Designing a minibinder against a DUF1284 domain-containing protein

The target is a DUF1284 domain-containing protein from a Deltaproteobacteria bacterium.

Target sequence: MKSRLRGHHLVCLRFFHGQGFPWAYGQNLRAVVSRASTEGVLVVEGADDVCERCPSLKEGLCAHGPGWEEEIRAMDHAAMDLLGVRPWEECSWDSLGLTVQRIFHRWEIQFCFSCQWRSACEEEEGYRGLLGREG

Starting binder sequence: VFERFFRRLRRYFKDRPFRRRYRKFMPLFFKVYDIIYEIRYRRRRRRRRSGGGHHNDHDLERELAYAMRQMMAAFAAFMARLRRLRRRHQ

Backbone model:
Amino acid sequence: MKSRLRGHHLVCLRFFHGQGFPWAYGQNLRAVVSRASTEGVLVVEGADDVCERCPSLKEGLCAHGPGWEEEIRAMDHAAMDLLGVRPWEECSWDSLGLTVQRIFHRWEIQFCFSCQWRSACEEEEGYRGLLGREG
Amino acid sequence: VFERFFRRLRRYFKDRPFRRRYRKFMPLFFKVYDIIYEIRYRRRRRRRRSGGGHHNDHDLERELAYAMRQMMAAFAAFMARLRRLRRRHQ
């Protein structure tokens, strides 16, 4: 019943809504985030409930590009370190959201500068507010 | 401030070795920053209360020296890759 979420999804899915992905992926993403809000989160390692509908998932691994799963796992671990959570921990989505606001500056510098999806996140008012820009 | 500097390097993030070196460097930079902040915080408290707990500072100073060494090595690798990429783009 809890949404199973890998580390970087605990941060990014507050702002990213599936732009550029098939409609079915976006539908699943919204359902998973809604369930995380109401039922809570189980932090996981590797492919999670969002990944299950991702067109790039191959044999339980992200196959978007060479070494991509390794990079994503490194992002997951960095997110968990910043948020102060561990795999298999049960968490509140809203409580994590408060922590995300506190650590967002470091997350942005480490990962959002190089993110191919940054323009989609910038469409979201909450994301822009965390960047210190007034929109 | 640092956001502006690293944002200007955005064009190089398609290069996987550059990305890996950047992502190794940044956590070490923040670790060093946090230790320095804690040392300064303790110094401010000591000035207000006269007399100090120097033993805690010894451990933090040792930790800082180690973290600085790691950060500088990661920075050197990061800069070496950046310089190589700039030569290829000229």

All structures and effects on binding described here are computed, not measured.

1. Could the binder edits E3I and P27L weaken the interaction? Unlikely; it is predicted to stay similar. E3 hydrogen-bonds to target H105 and lies against H105, I109 and F113, whereas isoleucine keeps only I109. Either residue at 27 just grazes target Q110. Binder R10 and Y22 gain contact with F113, perhaps offsetting the losses. The starting design remains the running best.

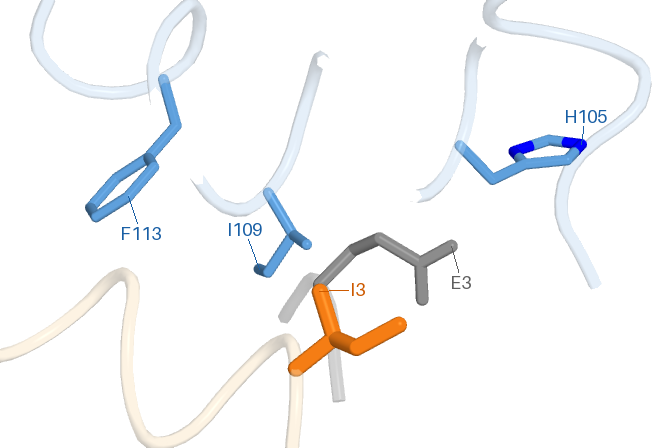
E3I near target H105, I109 and F113, with the old side chain gray, the new one orange and target residues blue. Only one of the repeated predictions is pictured each time, with dashes for its possible hydrogen bonds; the text counts only contacts that most of the models share.

2. Is binding impaired by M26I? Yes, it is predicted to suffer, and the edit is dropped. M26, in the binder's second helix, rests on target I109 and Q110. The variant cannot be placed reliably, but shorter, branched isoleucine may cover less of that surface, a loss this particular design seems unable to absorb.

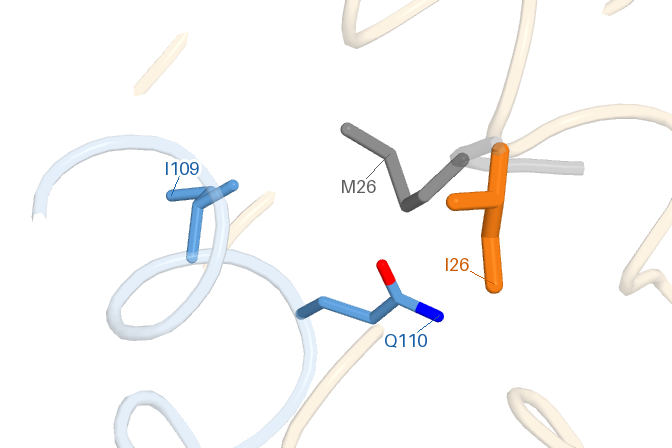
M26I with target I109 and Q110.

3. What do F6L and R19E do to binding? Together they lower predicted binding, and neither is kept. F6, in the binder's first helix, leans on target F113, while R19 forms a salt bridge with target E71. Glutamate could repel E71, but with paired edits and no dependable model of the complex, the cause stays open.

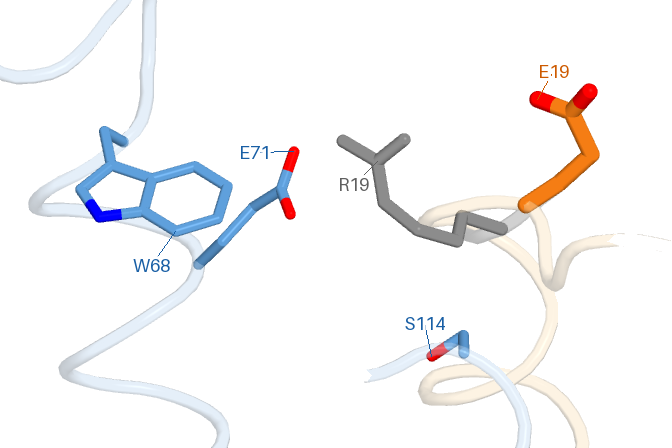
R19E, laid onto the earlier design's pose, with target W68, E71 and S114.

4. Could F6L alone weaken the interaction? Yes, it likely does, so it is discarded. The binding arrangement is again uncertain. Leucine is hydrophobic, but its short, forked side chain may not reach target F113 as phenylalanine does. This edit could account for the previous loss without R19E.

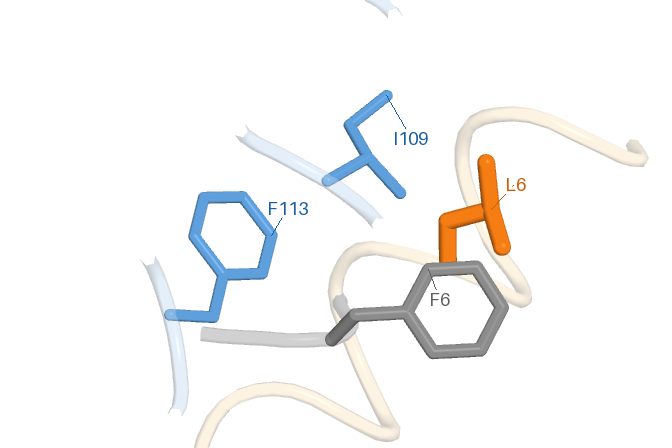
F6L, laid onto the earlier design's pose, with target I109 and F113.

5. Is binding impaired by F13V and Y22W? Not at all; predicted binding improves, making this the running best. In the binder's loop, F13 touches target F113 and S114, while valine keeps only S114. W22 retains tyrosine's hydrogen bond to the target I109 backbone and its packing there, but trades Q110 for F113. Binder L9 and R10 also gain contact with target F113 and R118, respectively. The larger ring plausibly suits this hydrophobic patch, though either edit could be responsible.

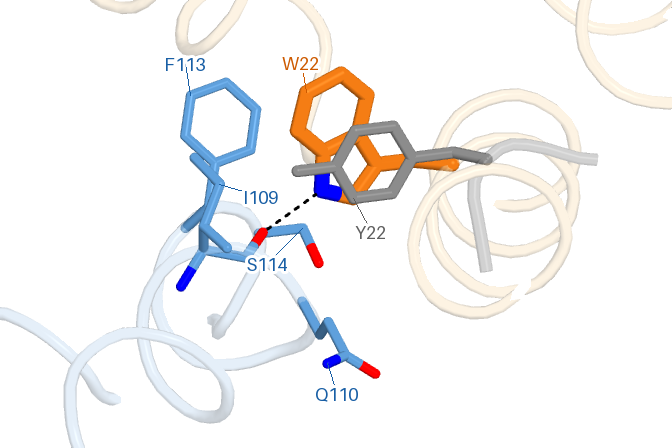
Y22W with target I109, Q110, F113 and S114.

6. How do R16H and M26Q affect binding? Predicted binding falls sharply, and both are rejected. R16 hydrogen-bonds to the target backbone at P66 and G67 and pairs with E71. Histidine is shorter and mostly uncharged, while glutamine brings a polar amide to the spot where M26 covers target I109. Either could hurt, and no trustworthy structure emerges to separate them.

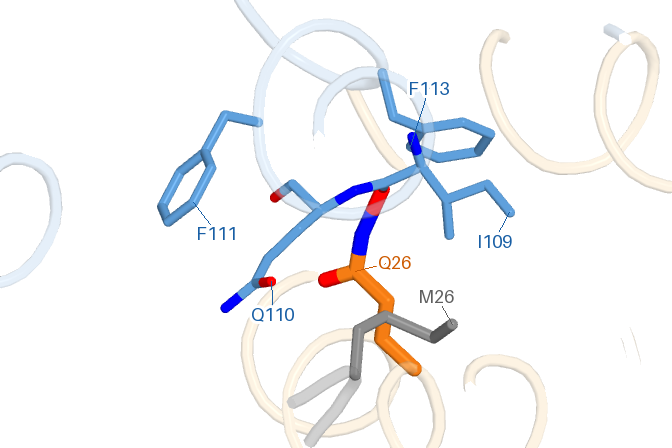
M26Q with target I109, Q110, F111 and F113.

7. Could L9I weaken the interaction? Unlikely; little change is expected, and L9 stays. Both isomers sit against target F113, suggesting that the branch point matters little here. Nearby, target E71 exchanges a salt bridge with binder R20 for one with R19.

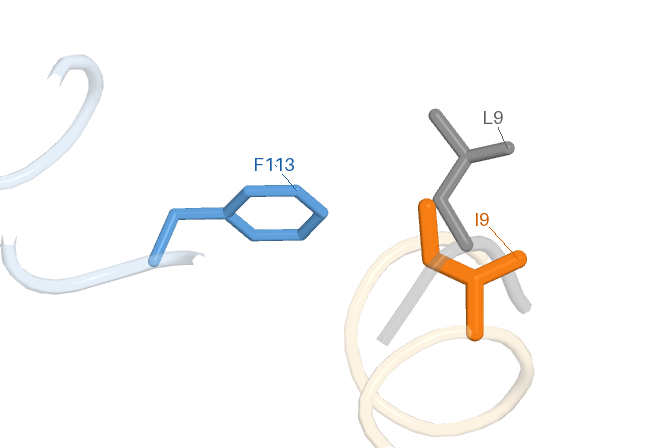
L9I with target F113.

8. Is binding impaired by F6M? No, it is predicted to strengthen, and the edit joins the running best. Methionine touches target I109 and F113, just as phenylalanine does. Its long, flexible chain may fit where leucine's does not and let neighbors settle: binder F2, V13 and P27 now meet target I109, F113 and Q110, respectively, although R10 leaves target R118.

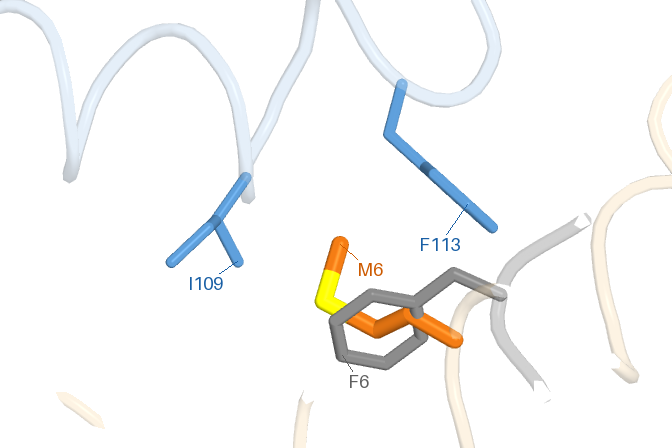
F6M with target I109 and F113.

9. What do R20P and R23N do to binding? They cause a large predicted loss and are dropped. R20 pairs with target E71, while R23 lies along target F111 and hydrogen-bonds to its backbone and to S114. The variant has no reliable placement. Proline may disrupt the second helix, and asparagine may be too short to replace R23, but their effects cannot be separated.

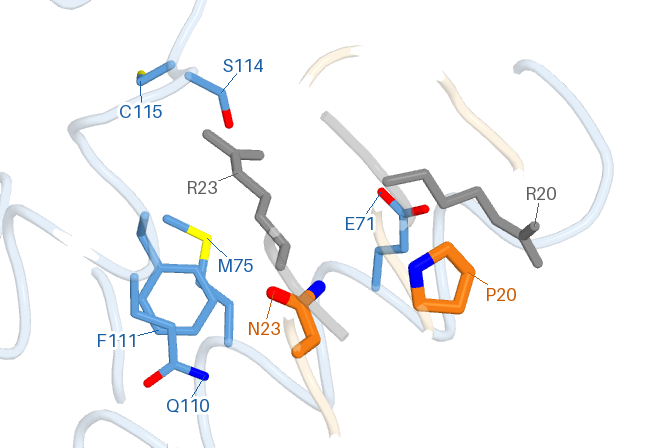
R23N and R20P with target E71, M75, Q110, F111, S114 and C115.

10. Could P27G weaken the interaction? Unlikely; it should strengthen it, and this design becomes the running best. Proline presses on target Q110, which glycine only brushes. Removing the ring may let the second helix sit more snugly: binder R23 gains packing and a backbone hydrogen bond with Q110, and M26 gains target I109. Binder F2 and M6 lose I109, and V13 loses target F113.

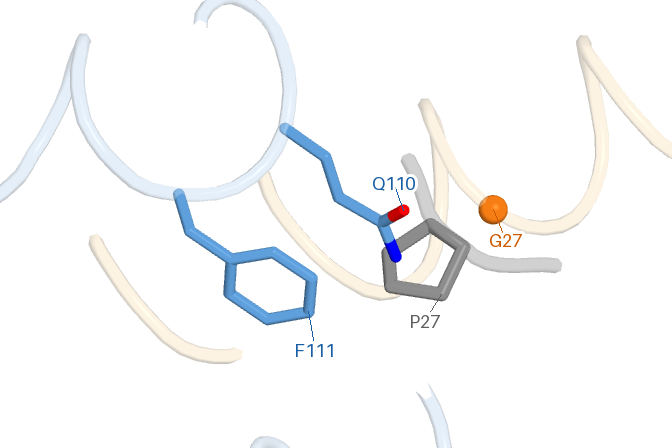
P27G with target Q110 and F111.

11. Is binding impaired by R20V? Not at all; the prediction improves, and the edit is carried forward. R20 no longer has a stable partner on the target, and valine finds none, so direct contacts do not explain the gain. The effect may be indirect, since binder V13 and K14 now reach target Q116.

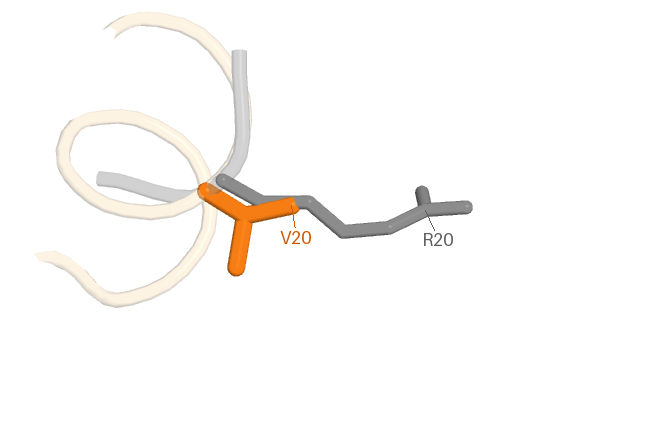
R20V, with no target residue close enough to be drawn.

12. How does V13M affect binding? It weakens predicted binding, so V13 stays. Valine nestles against target S114 and Q116. Methionine instead touches F113 and S114, as the original phenylalanine did, and binder K14 also loses Q116. A compact side chain may seat this loop better.

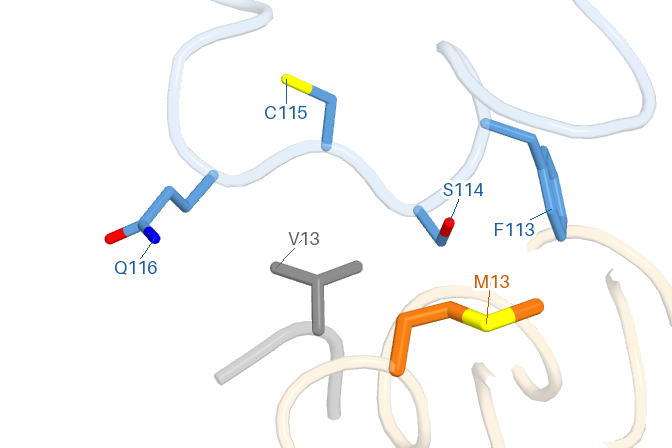
V13M with target F113, S114, C115 and Q116.

13. Could R10K weaken the interaction? Yes, it likely does, and it is not kept. R10 hydrogen-bonds to the target backbone at F113 and C115 and packs against F113 and R118, despite sharing R118's charge. Lysine keeps only the F113 packing, and the binder's loop loses target Q116. Arginine's flat guanidinium group, with its several hydrogen-bond donors, seems to supply what charge alone cannot.

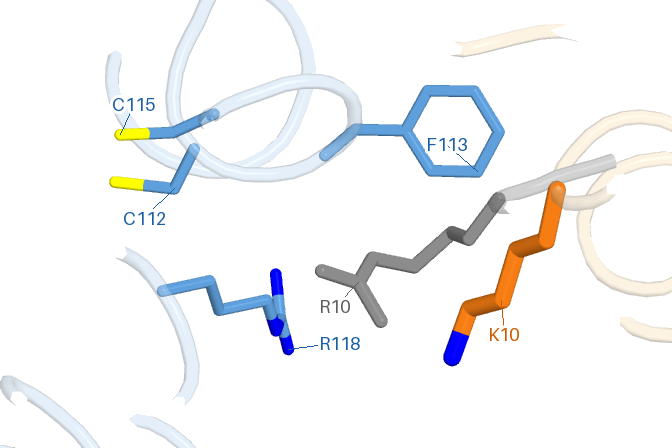
R10K with target C112, F113, C115 and R118.

14. Is binding impaired by L9S? No, it is predicted to hold, leaving the running best unchanged. Small, polar serine gives up most of leucine's contact with target F113. Binder F18 moves against that ring and V13 reaches target C115, which may compensate.

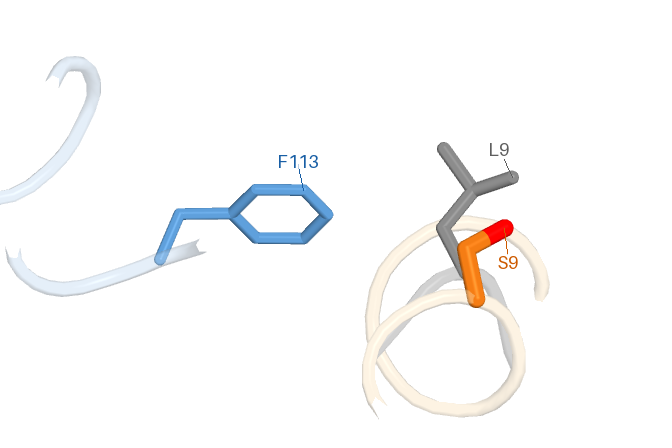
L9S with target F113.

15. What does M26I do to binding in the present running best? Predicted binding barely changes, and M26 stays. Isoleucine keeps target Q110 but loses I109, while binder R10 loses its hydrogen bond to target F113 and K14 loses Q116. The same edit hurts in design 2, so the edits kept since then may make the interface more forgiving.

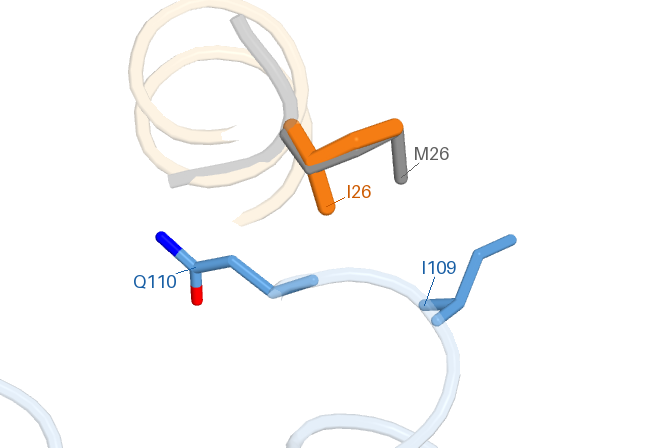
M26I with target I109 and Q110.

16. Could R19K weaken the interaction? Yes, it likely does, so R19 is retained. Both side chains touch target S114, but only arginine forms the salt bridge with E71, perhaps through its longer reach. Binder R16 gains target W68, but the loop loses Q116 and R10 loses its hydrogen bond to target F113.

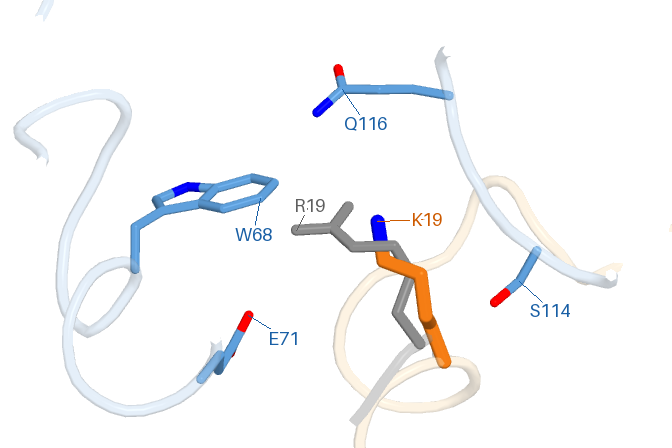
R19K with target W68, E71, S114 and Q116.

17. Is binding impaired by L9M? No, it is expected to be preserved, and the running best stands. Methionine takes over leucine's contact with target F113 and nothing else shifts. Together with isoleucine and serine, this suggests a permissive position.

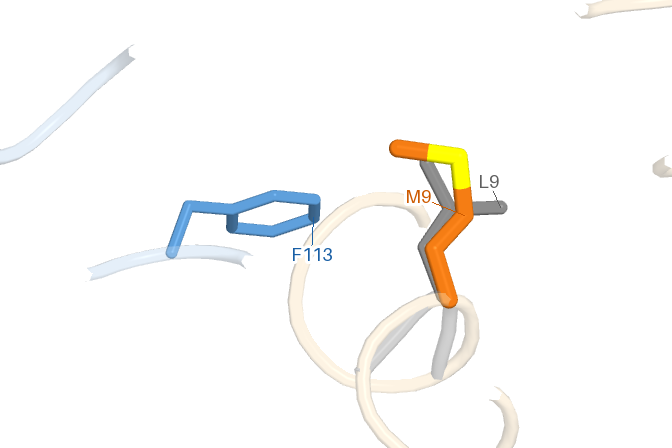
L9M with target F113.

18. How does R16Q affect binding? It leaves predicted binding about the same and is not adopted. R16 now merely rests on target G67, whereas glutamine hydrogen-bonds to the P66 and G67 backbone and to E71. Binder R23 also gains a bond to the target F111 backbone. These bonds may simply replace ones made with water, bringing no net benefit.

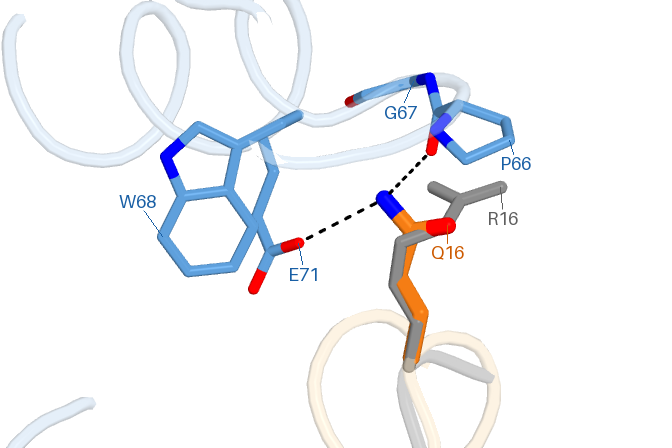
R16Q with target P66, G67, W68 and E71.

19. Could R11P and L28H weaken the interaction? Unlikely; it should stay similar, and neither is kept. Neither position holds a lasting target contact, before or after. Binder F2 and M6 regain target I109, and V13 exchanges Q116 for F113, while R10 loses target R118 and its hydrogen bond to F113. The gains and losses appear to balance.

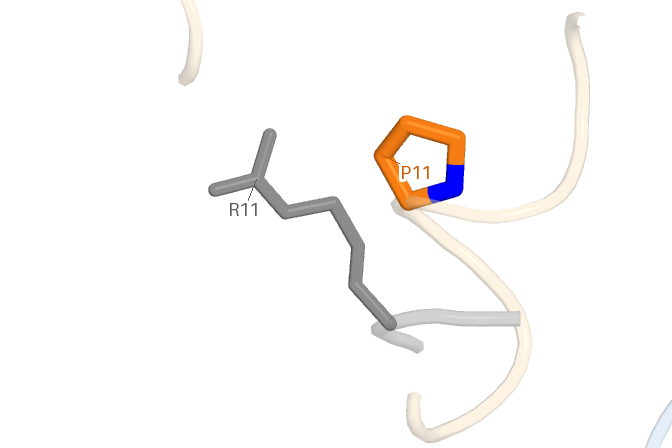
R11P, with no target residue close enough to be drawn.

The best overall is design 11, which carries F6M, F13V, R20V, Y22W and P27G. It is predicted to bind far better than the starting design, with a confidently modelled interface.

Final binder sequence: VFERFMRRLRRYVKDRPFRVRWRKFMGLFFKVYDIIYEIRYRRRRRRRRSGGGHHNDHDLERELAYAMRQMMAAFAAFMARLRRLRRRHQ

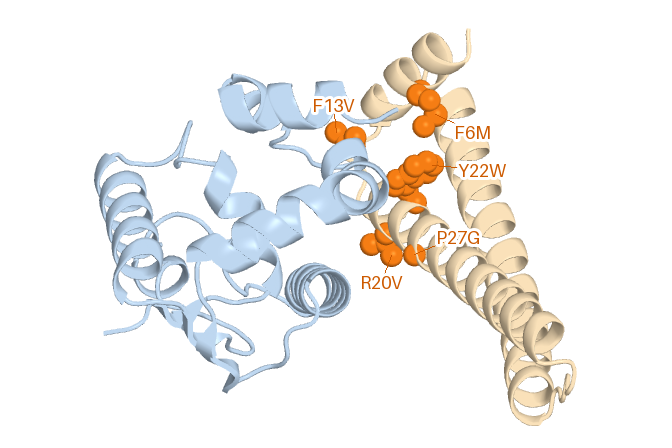
The whole final complex, with the target pale blue, the binder pale orange and side chains that differ from the start as orange spheres.

The predictions favor a binder that covers target I109, Q110 and F113 with hydrophobic side chains: flexible methionine at 6 and 26, tryptophan at 22 (tested only alongside F13V), and F30 beside I109. Around this patch they favor arginine at 10 for the target's F113 and C115 backbone and at 19 for E71. R23, reaching target E71, Q110, F111 and S114, and D34, paired with target R106, complete the modelled polar contacts, though neither is tested alone. Compact valine suits 13, near target S114 and Q116, while glycine at 27 and valine at 20 seem to help indirectly. Position 9 tolerates variety, and 16 accepts glutamine.

The predictions argue against leucine at 6, methionine at 13 and lysine at 10 or 19, and most strongly against the pairs R16H with M26Q and R20P with R23N. Isoleucine at 26 is tolerated only in the improved interface.